Nanobody variants against a Roadblock/LAMTOR2 domain-containing protein

The target was a Roadblock/LAMTOR2 domain-containing protein from Nitrososphaerota.

Target sequence: MIKTFLKVPPLPNMDYKNLIDTIMGLDENIRYATICDMDSNQVETRHREGVTNYLSDDETKESLDHAVSSWKSRAKLSNKIGKGKYVLAVYEKLRRVTVPLENDHLLLVTIDNQGGQSEIMDKIMNQIYGDYTQY

Starting nanobody, numbered sequentially along the chain: QLQLQESGPGLVKPSETLSLTCTVSGGPVLTFLFFQSWIRQPPGKGLEWIGHISFSGSTYYNPSLKNRVTISVDTSKNQFSLKLSSVTAADTAVYYCARIGREDYEIDSRGQGTLVTVSS

Computed backbone of the complex, before any changes:
Amino acid sequence: MIKTFLKVPPLPNMDYKNLIDTIMGLDENIRYATICDMDSNQVETRHREGVTNYLSDDETKESLDHAVSSWKSRAKLSNKIGKGKYVLAVYEKLRRVTVPLENDHLLLVTIDNQGGQSEIMDKIMNQIYGDYTQY
Amino acid sequence: QLQLQESGPGLVKPSETLSLTCTVSGGPVLTFLFFQSWIRQPPGKGLEWIGHISFSGSTYYNPSLKNRVTISVDTSKNQFSLKLSSVTAADTAVYYCARIGREDYEIDSRGQGTLVTVSS
């Protein structure tokens, strides 16, 4: 059942900044977090101080383009299997997590290959969904 | 499982302040994808949005309530509250706290509701 409400004003950018700051503080193994729109334009980005990204800015943009394209395809299935919640890609040197935010933004987090996988995902997803689901 | 429960007086005198608290369990009171919200349903009418609080703690209110609304959060108690000042009989309604989606404003979960009657 869809309930009708008055439209609210556009959300302030502070929500994305607050989310990114919160994400970076969840676990010492989180290296980098960025939020982009569905044209892969980054709107908020944070690096852990002293940690250099393995990818260049151009490589990061290309990587975001691929993630956005993949999430657009995934969204087509949501009427049948529900909304996708996250994708985890595990590399030899790091882990990359993408999480859709609303239908129009995407969170990308990179994580060192140390620390528990379920524990880190629980921390991230609880900030976003807050339902205490284990991931 | 996330649960919301309203608490507060069921009877308020005209011109006084209606005050309700929502206790959230099974999840944190502030999350990114969901607003914690107050809505109401006057007798025989549809649901009316009162206001909400975002992940950052920013509050947003229905302009039709003429700045009579204050929503606040206490993260240490995992609660958020409504104060509606200068009430009249028109404010008699069932009041719900609800978790609504930030994009679509669909109710994800809500409390059972509490009737607040404004009467002498």

All structures and binding effects described here were computed, and none was measured.

1. The binder mutation F32R, in CDR1, ranked far worse than the starting design, which remained the baseline. F32 had rested against target D15, Y16, L19 and L101 and shared a backbone hydrogen bond with target Q127. With arginine, the binder could not be placed reliably on the target. This largely nonpolar site probably suited an aromatic ring better than a flexible, charged side chain.

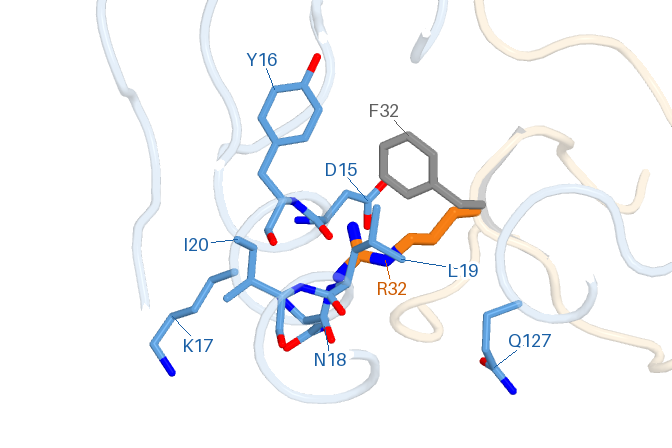
F32R laid onto the baseline pose, with the old side chain in gray, the new one in orange and target residues, including D15, Y16, L19 and Q127, in blue. Only one of the repeated predictions is pictured each time, with dashes for its possible hydrogen bonds; the text follows the consensus of the predictions, so the two can differ.

2. Together, G26A and G27A in CDR1 left the ranking about the same, and neither was kept. The glycines had only grazed the target loop spanning G130 to Y132. Binder A26 lay against target Y132 and binder A27 against target G130, so there appeared to be room for the added methyl groups, though they brought no net benefit.

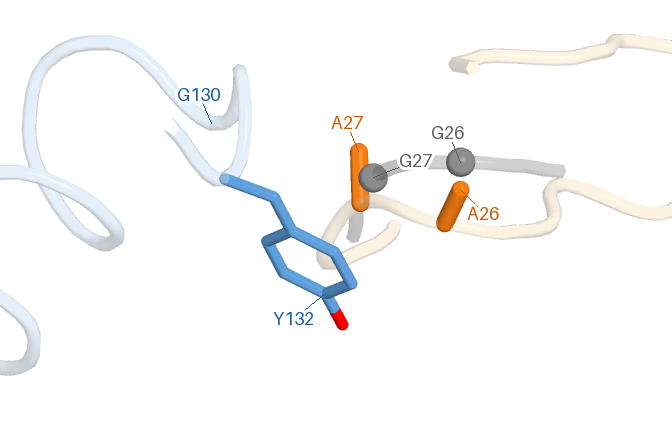
G26A and G27A beside target G130 and Y132.

3. A design combining S54N in CDR2 with E106G in CDR3 ranked better and became the baseline. The hydrogen bond from binder position 54 moved from target D15 to N13, and binder S56 lost its bonds to target D15. E106 had made no steady contact, while G106 lightly touched target K3, T4 and F5. Binder F32 gained a backbone bond with target I128, and framework residues I39 and W49 reached target L6 and P9, respectively. Glycine may have let CDR3 settle closer, but the contributions of the two mutations could not be separated.

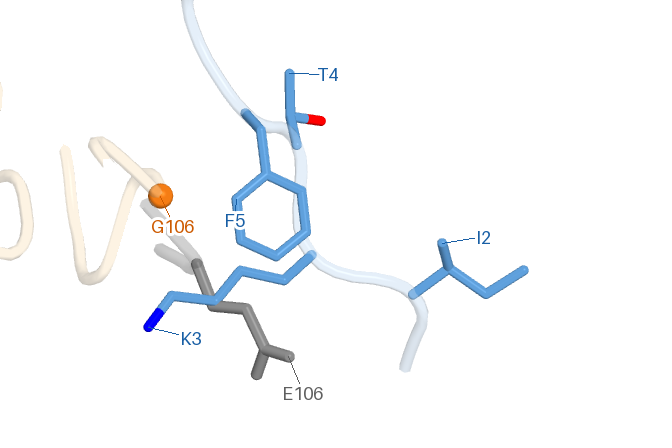
E106G with target I2, K3, T4 and F5.

4. With F55D in CDR2, the design ranked far worse than the new baseline. The phenylalanine had covered N18, L19 and T22 on a target helix, and the variant yielded no dependable binding arrangement. Aspartate is short, charged and costly to remove from water, which probably made it a poor substitute for a broad nonpolar ring.

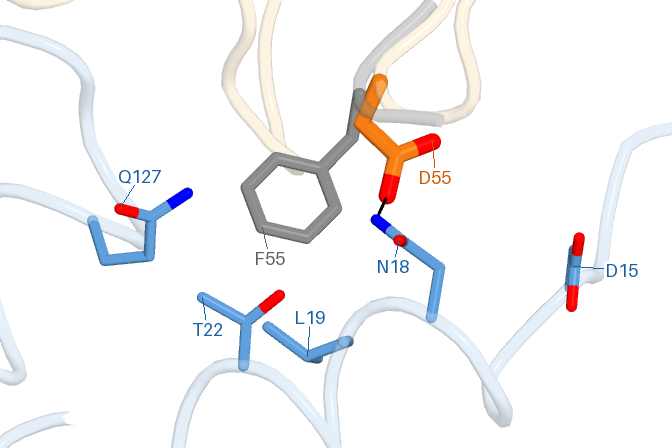
F55D near target N18, L19 and T22.

5. F32L in CDR1 ranked far worse. In the baseline, F32 contacted target D15, Y16, L19, L101 and I128, with backbone hydrogen bonds to target Q127 and I128. The leucine variant could not be positioned with confidence. Because leucine is also nonpolar, the result suggested that the site needed the size or flat shape of an aromatic ring as well as hydrophobicity.

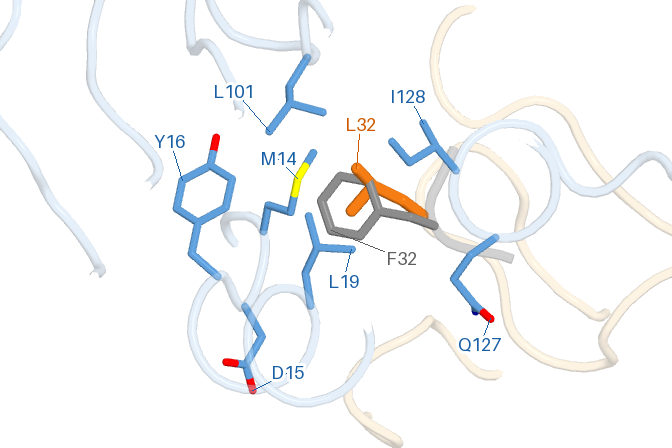
F32L among target Y16, L19, L101, Q127 and I128.

6. F32Y, at the same CDR1 position, ranked better and was carried forward. Tyrosine preserved the packing and backbone bonds of phenylalanine, and it also contacted target E102 and formed a hydrogen bond with it. Elsewhere, binder E103 gained a bond to the backbone of target N103, while binder Y60 lost one to that of target P12. The likely advantage was a hydroxyl that found a polar partner while the ring still filled the site.

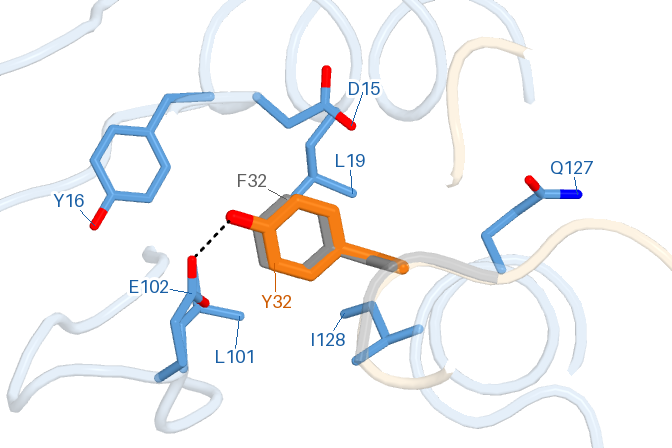
F32Y among target Y16, L19, L101, E102 and I128.

7. Pairing P28F in CDR1 with F55I in CDR2 gave a design that ranked far worse. F28 retained the proline's contacts with target G130 and Y132, reached target N126 and added a backbone bond with G130. I55, however, gave up the packing on target N18, L19 and T22, and binder Y32 lost its backbone bond with target I128. Loss of the ring at position 55 was the more plausible cause, in line with F55D, although neither mutation was tested alone.

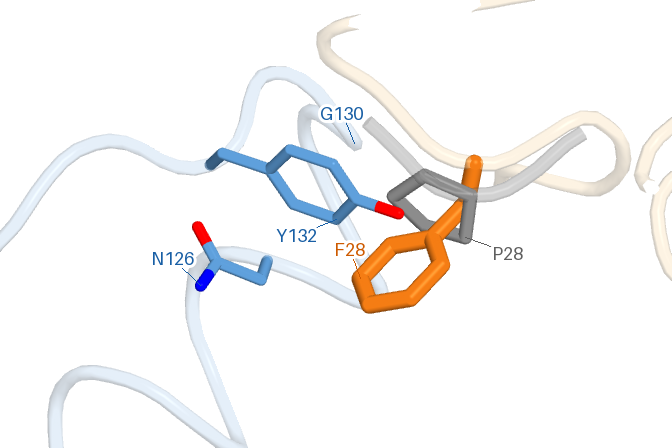
P28F beside target N126, G130 and Y132.

8. The CDR1 mutation F34L ranked far worse. Both side chains lay against target Y129, so the direct contacts did not explain the drop. Binder R99 shifted its hydrogen bond from the backbone of target Y129 to that of G130, and binder P63 and I100 lost contact with target P9 and L6, respectively. The larger ring may have helped support the surrounding loops.

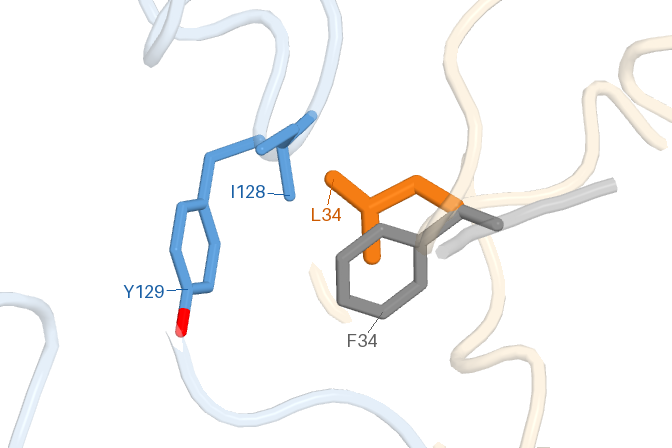
F34L next to target I128 and Y129.

9. Introducing L33N into CDR1 made the design rank far worse. Leucine had packed against both I128 and Y129 of the target. Asparagine kept the contact and backbone bond with I128 but lost Y129, and neighboring binder Y32 lost its own backbone bond with I128. A polar amide was probably less suited than leucine to these hydrophobic target side chains.

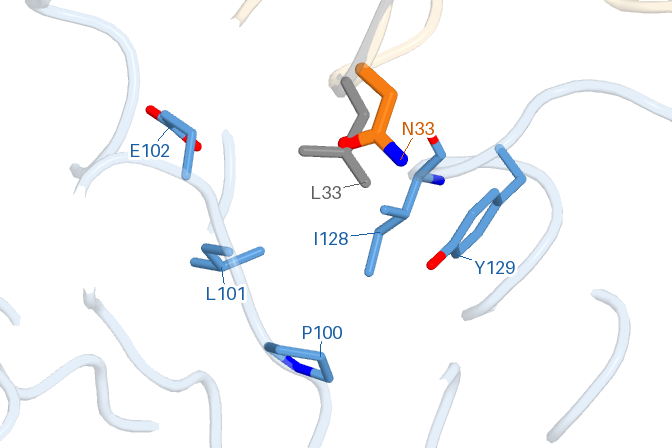
L33N with target L101, I128 and Y129.

10. The design carrying F34Y in CDR1 and G106E in CDR3 ranked worse. Y34 still rested on target Y129, while the restored glutamate skimmed only target K3, where glycine had also brushed T4 and F5. Binder I39 and D104 lost their packing on target L6 and F5, respectively, and binder Y105 lost its backbone bond with L6. These losses were consistent with glycine helping CDR3 lie along the target's N-terminal segment, but a cost from F34Y could not be excluded.

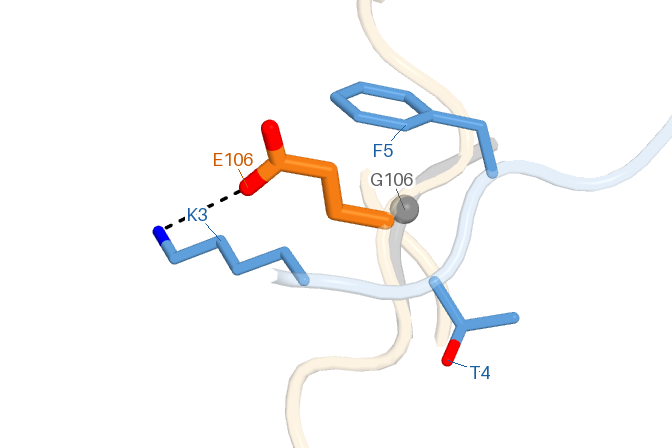
G106E alongside target K3, T4 and F5.

11. Y105S and D108Q, made together in CDR3, ranked far worse. Y105 had formed a backbone hydrogen bond with target L6 and leaned on V8, whereas serine made only glancing contact with target T4 and V8. Q108 lost the faint contact that aspartate had with target K3. The tyrosine ring may have held the backbone in place for pairing, though removing a negative charge near the lysine could also have mattered.

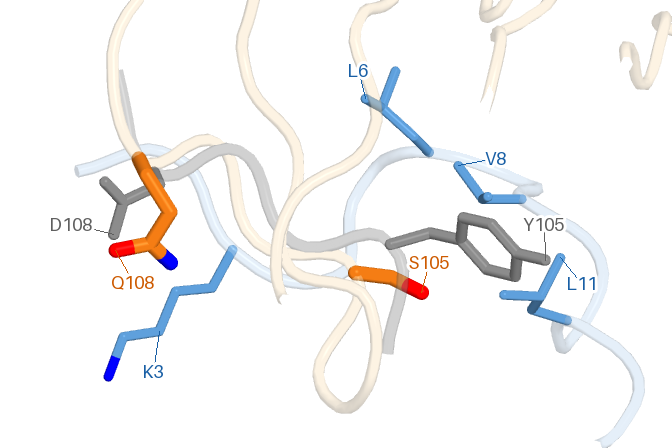
Y105S and D108Q with target K3, L6, V8 and L11.

12. When T31D in CDR1 was combined with D108F in CDR3, the design ranked far worse. T31 had sat against target Y129 and G130, and D108 had been at the edge of contact with target K3. No reliable complex emerged, so new contacts could not be assigned. Either a carboxylate close to the target backbone or a nonpolar ring near the lysine might have been responsible.

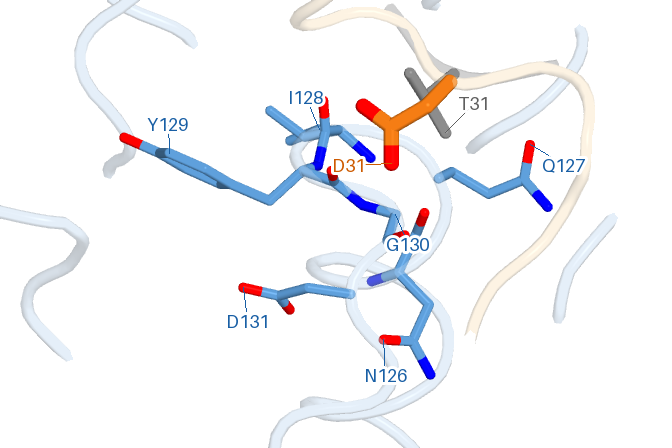
T31D laid onto the baseline pose near target Q127, Y129 and G130.

13. G27L in CDR1 together with I107L in CDR3 ranked far worse. L27 packed against target G130, which glycine had scarcely touched. I107 had contacted target T4 and L6 and paired its backbone with T4, but L107 held no steady contact. Isoleucine branches next to the backbone and favors an extended chain, which may have supported that pairing. A penalty from the bulkier residue at binder position 27 also remained possible.

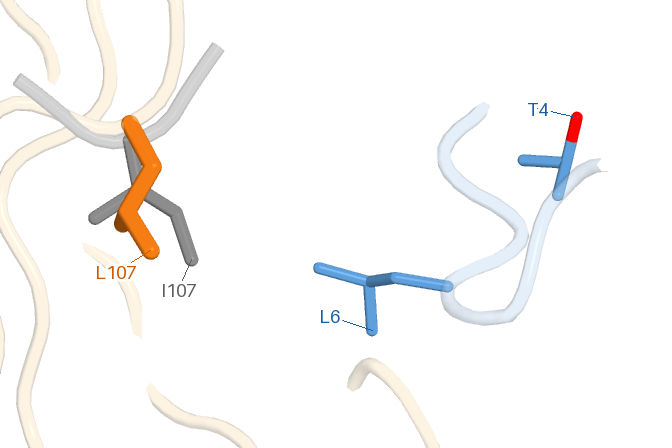
I107L beside target T4 and L6.

14. The single CDR3 mutation D104I ranked far worse. Aspartate had lain against target F5, while isoleucine, despite being hydrophobic, found no lasting partner. Binder Y32 also lost its contact with target D15 and its backbone bond with I128, and binder S56 parted from target N18. Aspartate may have maintained the loop's shape or complemented the charge of nearby target K3.

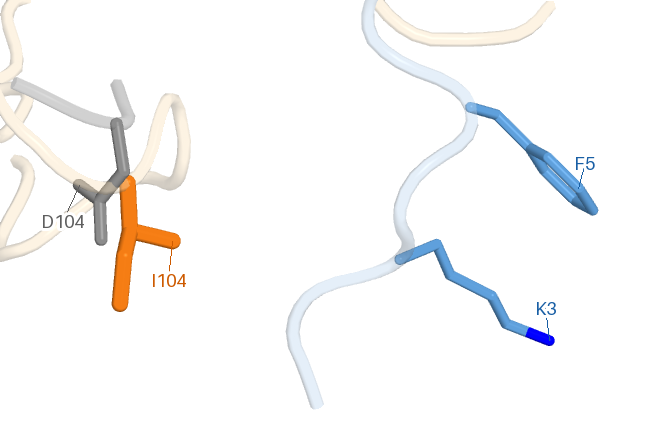
D104I near target K3 and F5.

15. With T31A in CDR1, the design ranked better and replaced the baseline. Threonine had packed against target Y129 and G130, whereas alanine only brushed the target from Q127 to G130. Binder R99 moved its hydrogen bond from the backbone of target Y129 to that of G130 and packed there, and binder D104 gained a salt bridge with target K3. Binder Y32 lost its backbone bond with target I128, and binder P63 lost contact with target P9. The smaller side chain may have eased the fit, but several of these shifts also occurred in poorly ranked designs, so the contacts explained the gain only in part.

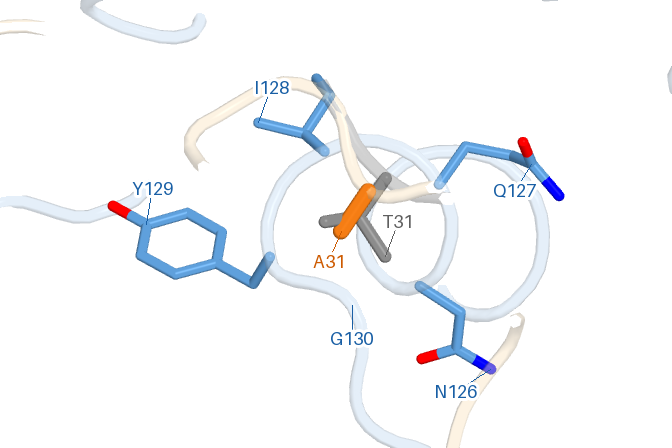
T31A beside target Q127, I128, Y129 and G130.

16. R99Y in CDR3 ranked far worse. Arginine had rested on target G130 and formed a hydrogen bond to its backbone, while tyrosine hardly reached that residue. A rigid ring probably could not reproduce the reach and bonding geometry of arginine's long side chain.

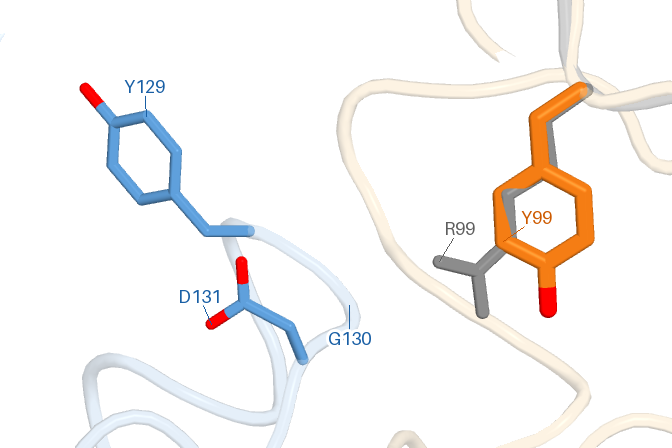
R99Y with target Y129, G130 and D131.

The best design overall was design 15, which carried T31A, F32Y, S54N and E106G. It ranked far better than the start, and its interface was predicted with confidence.

Final sequence: QLQLQESGPGLVKPSETLSLTCTVSGGPVLAYLFFQSWIRQPPGKGLEWIGHINFSGSTYYNPSLKNRVTISVDTSKNQFSLKLSSVTAADTAVYYCARIGREDYGIDSRGQGTLVTVSS

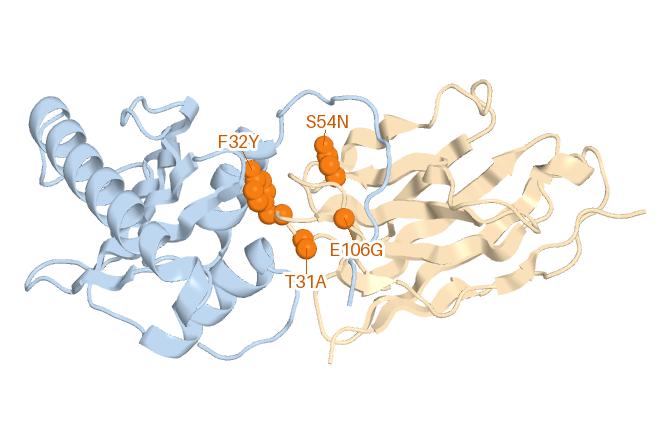
The final complex, with the target in pale blue, the binder in pale orange and the side chains that differ from the start as orange spheres.

For this target, the predictions favored an aromatic residue at binder position 32, preferably tyrosine, which filled the site around target Y16, L19 and L101 and bonded to E102. They also favored phenylalanine at binder position 55 against the target helix at N18, L19 and T22. Near target I128 to G130, the preferred binder residues were a small alanine at 31, a nonpolar leucine at 33, phenylalanine at 34 and a hydrogen-bonding arginine at 99.

Along the target's N-terminal segment, the predictions favored a CDR3 in which Y105 and I107 paired their backbones with target L6 and T4, with glycine between them. Acidic binder residues D104 and D108 formed salt bridges with target K3, and framework I39 and W49 added hydrophobic packing. Binder N54, S56 and R102 supplied polar partners for target D15. The preferences at binder positions 54 and 105 to 108 were less certain because they rested on paired mutations.

The predictions argued against charged replacements for the rings at binder positions 32 and 55, leucine at 32 or 34, asparagine at 33, tyrosine at 99 and isoleucine at 104. Hydrophobicity alone was a poor guide, and the better-ranked designs kept the rings and backbone pairing at the core of the interface while adjusting side-chain size and polarity around them.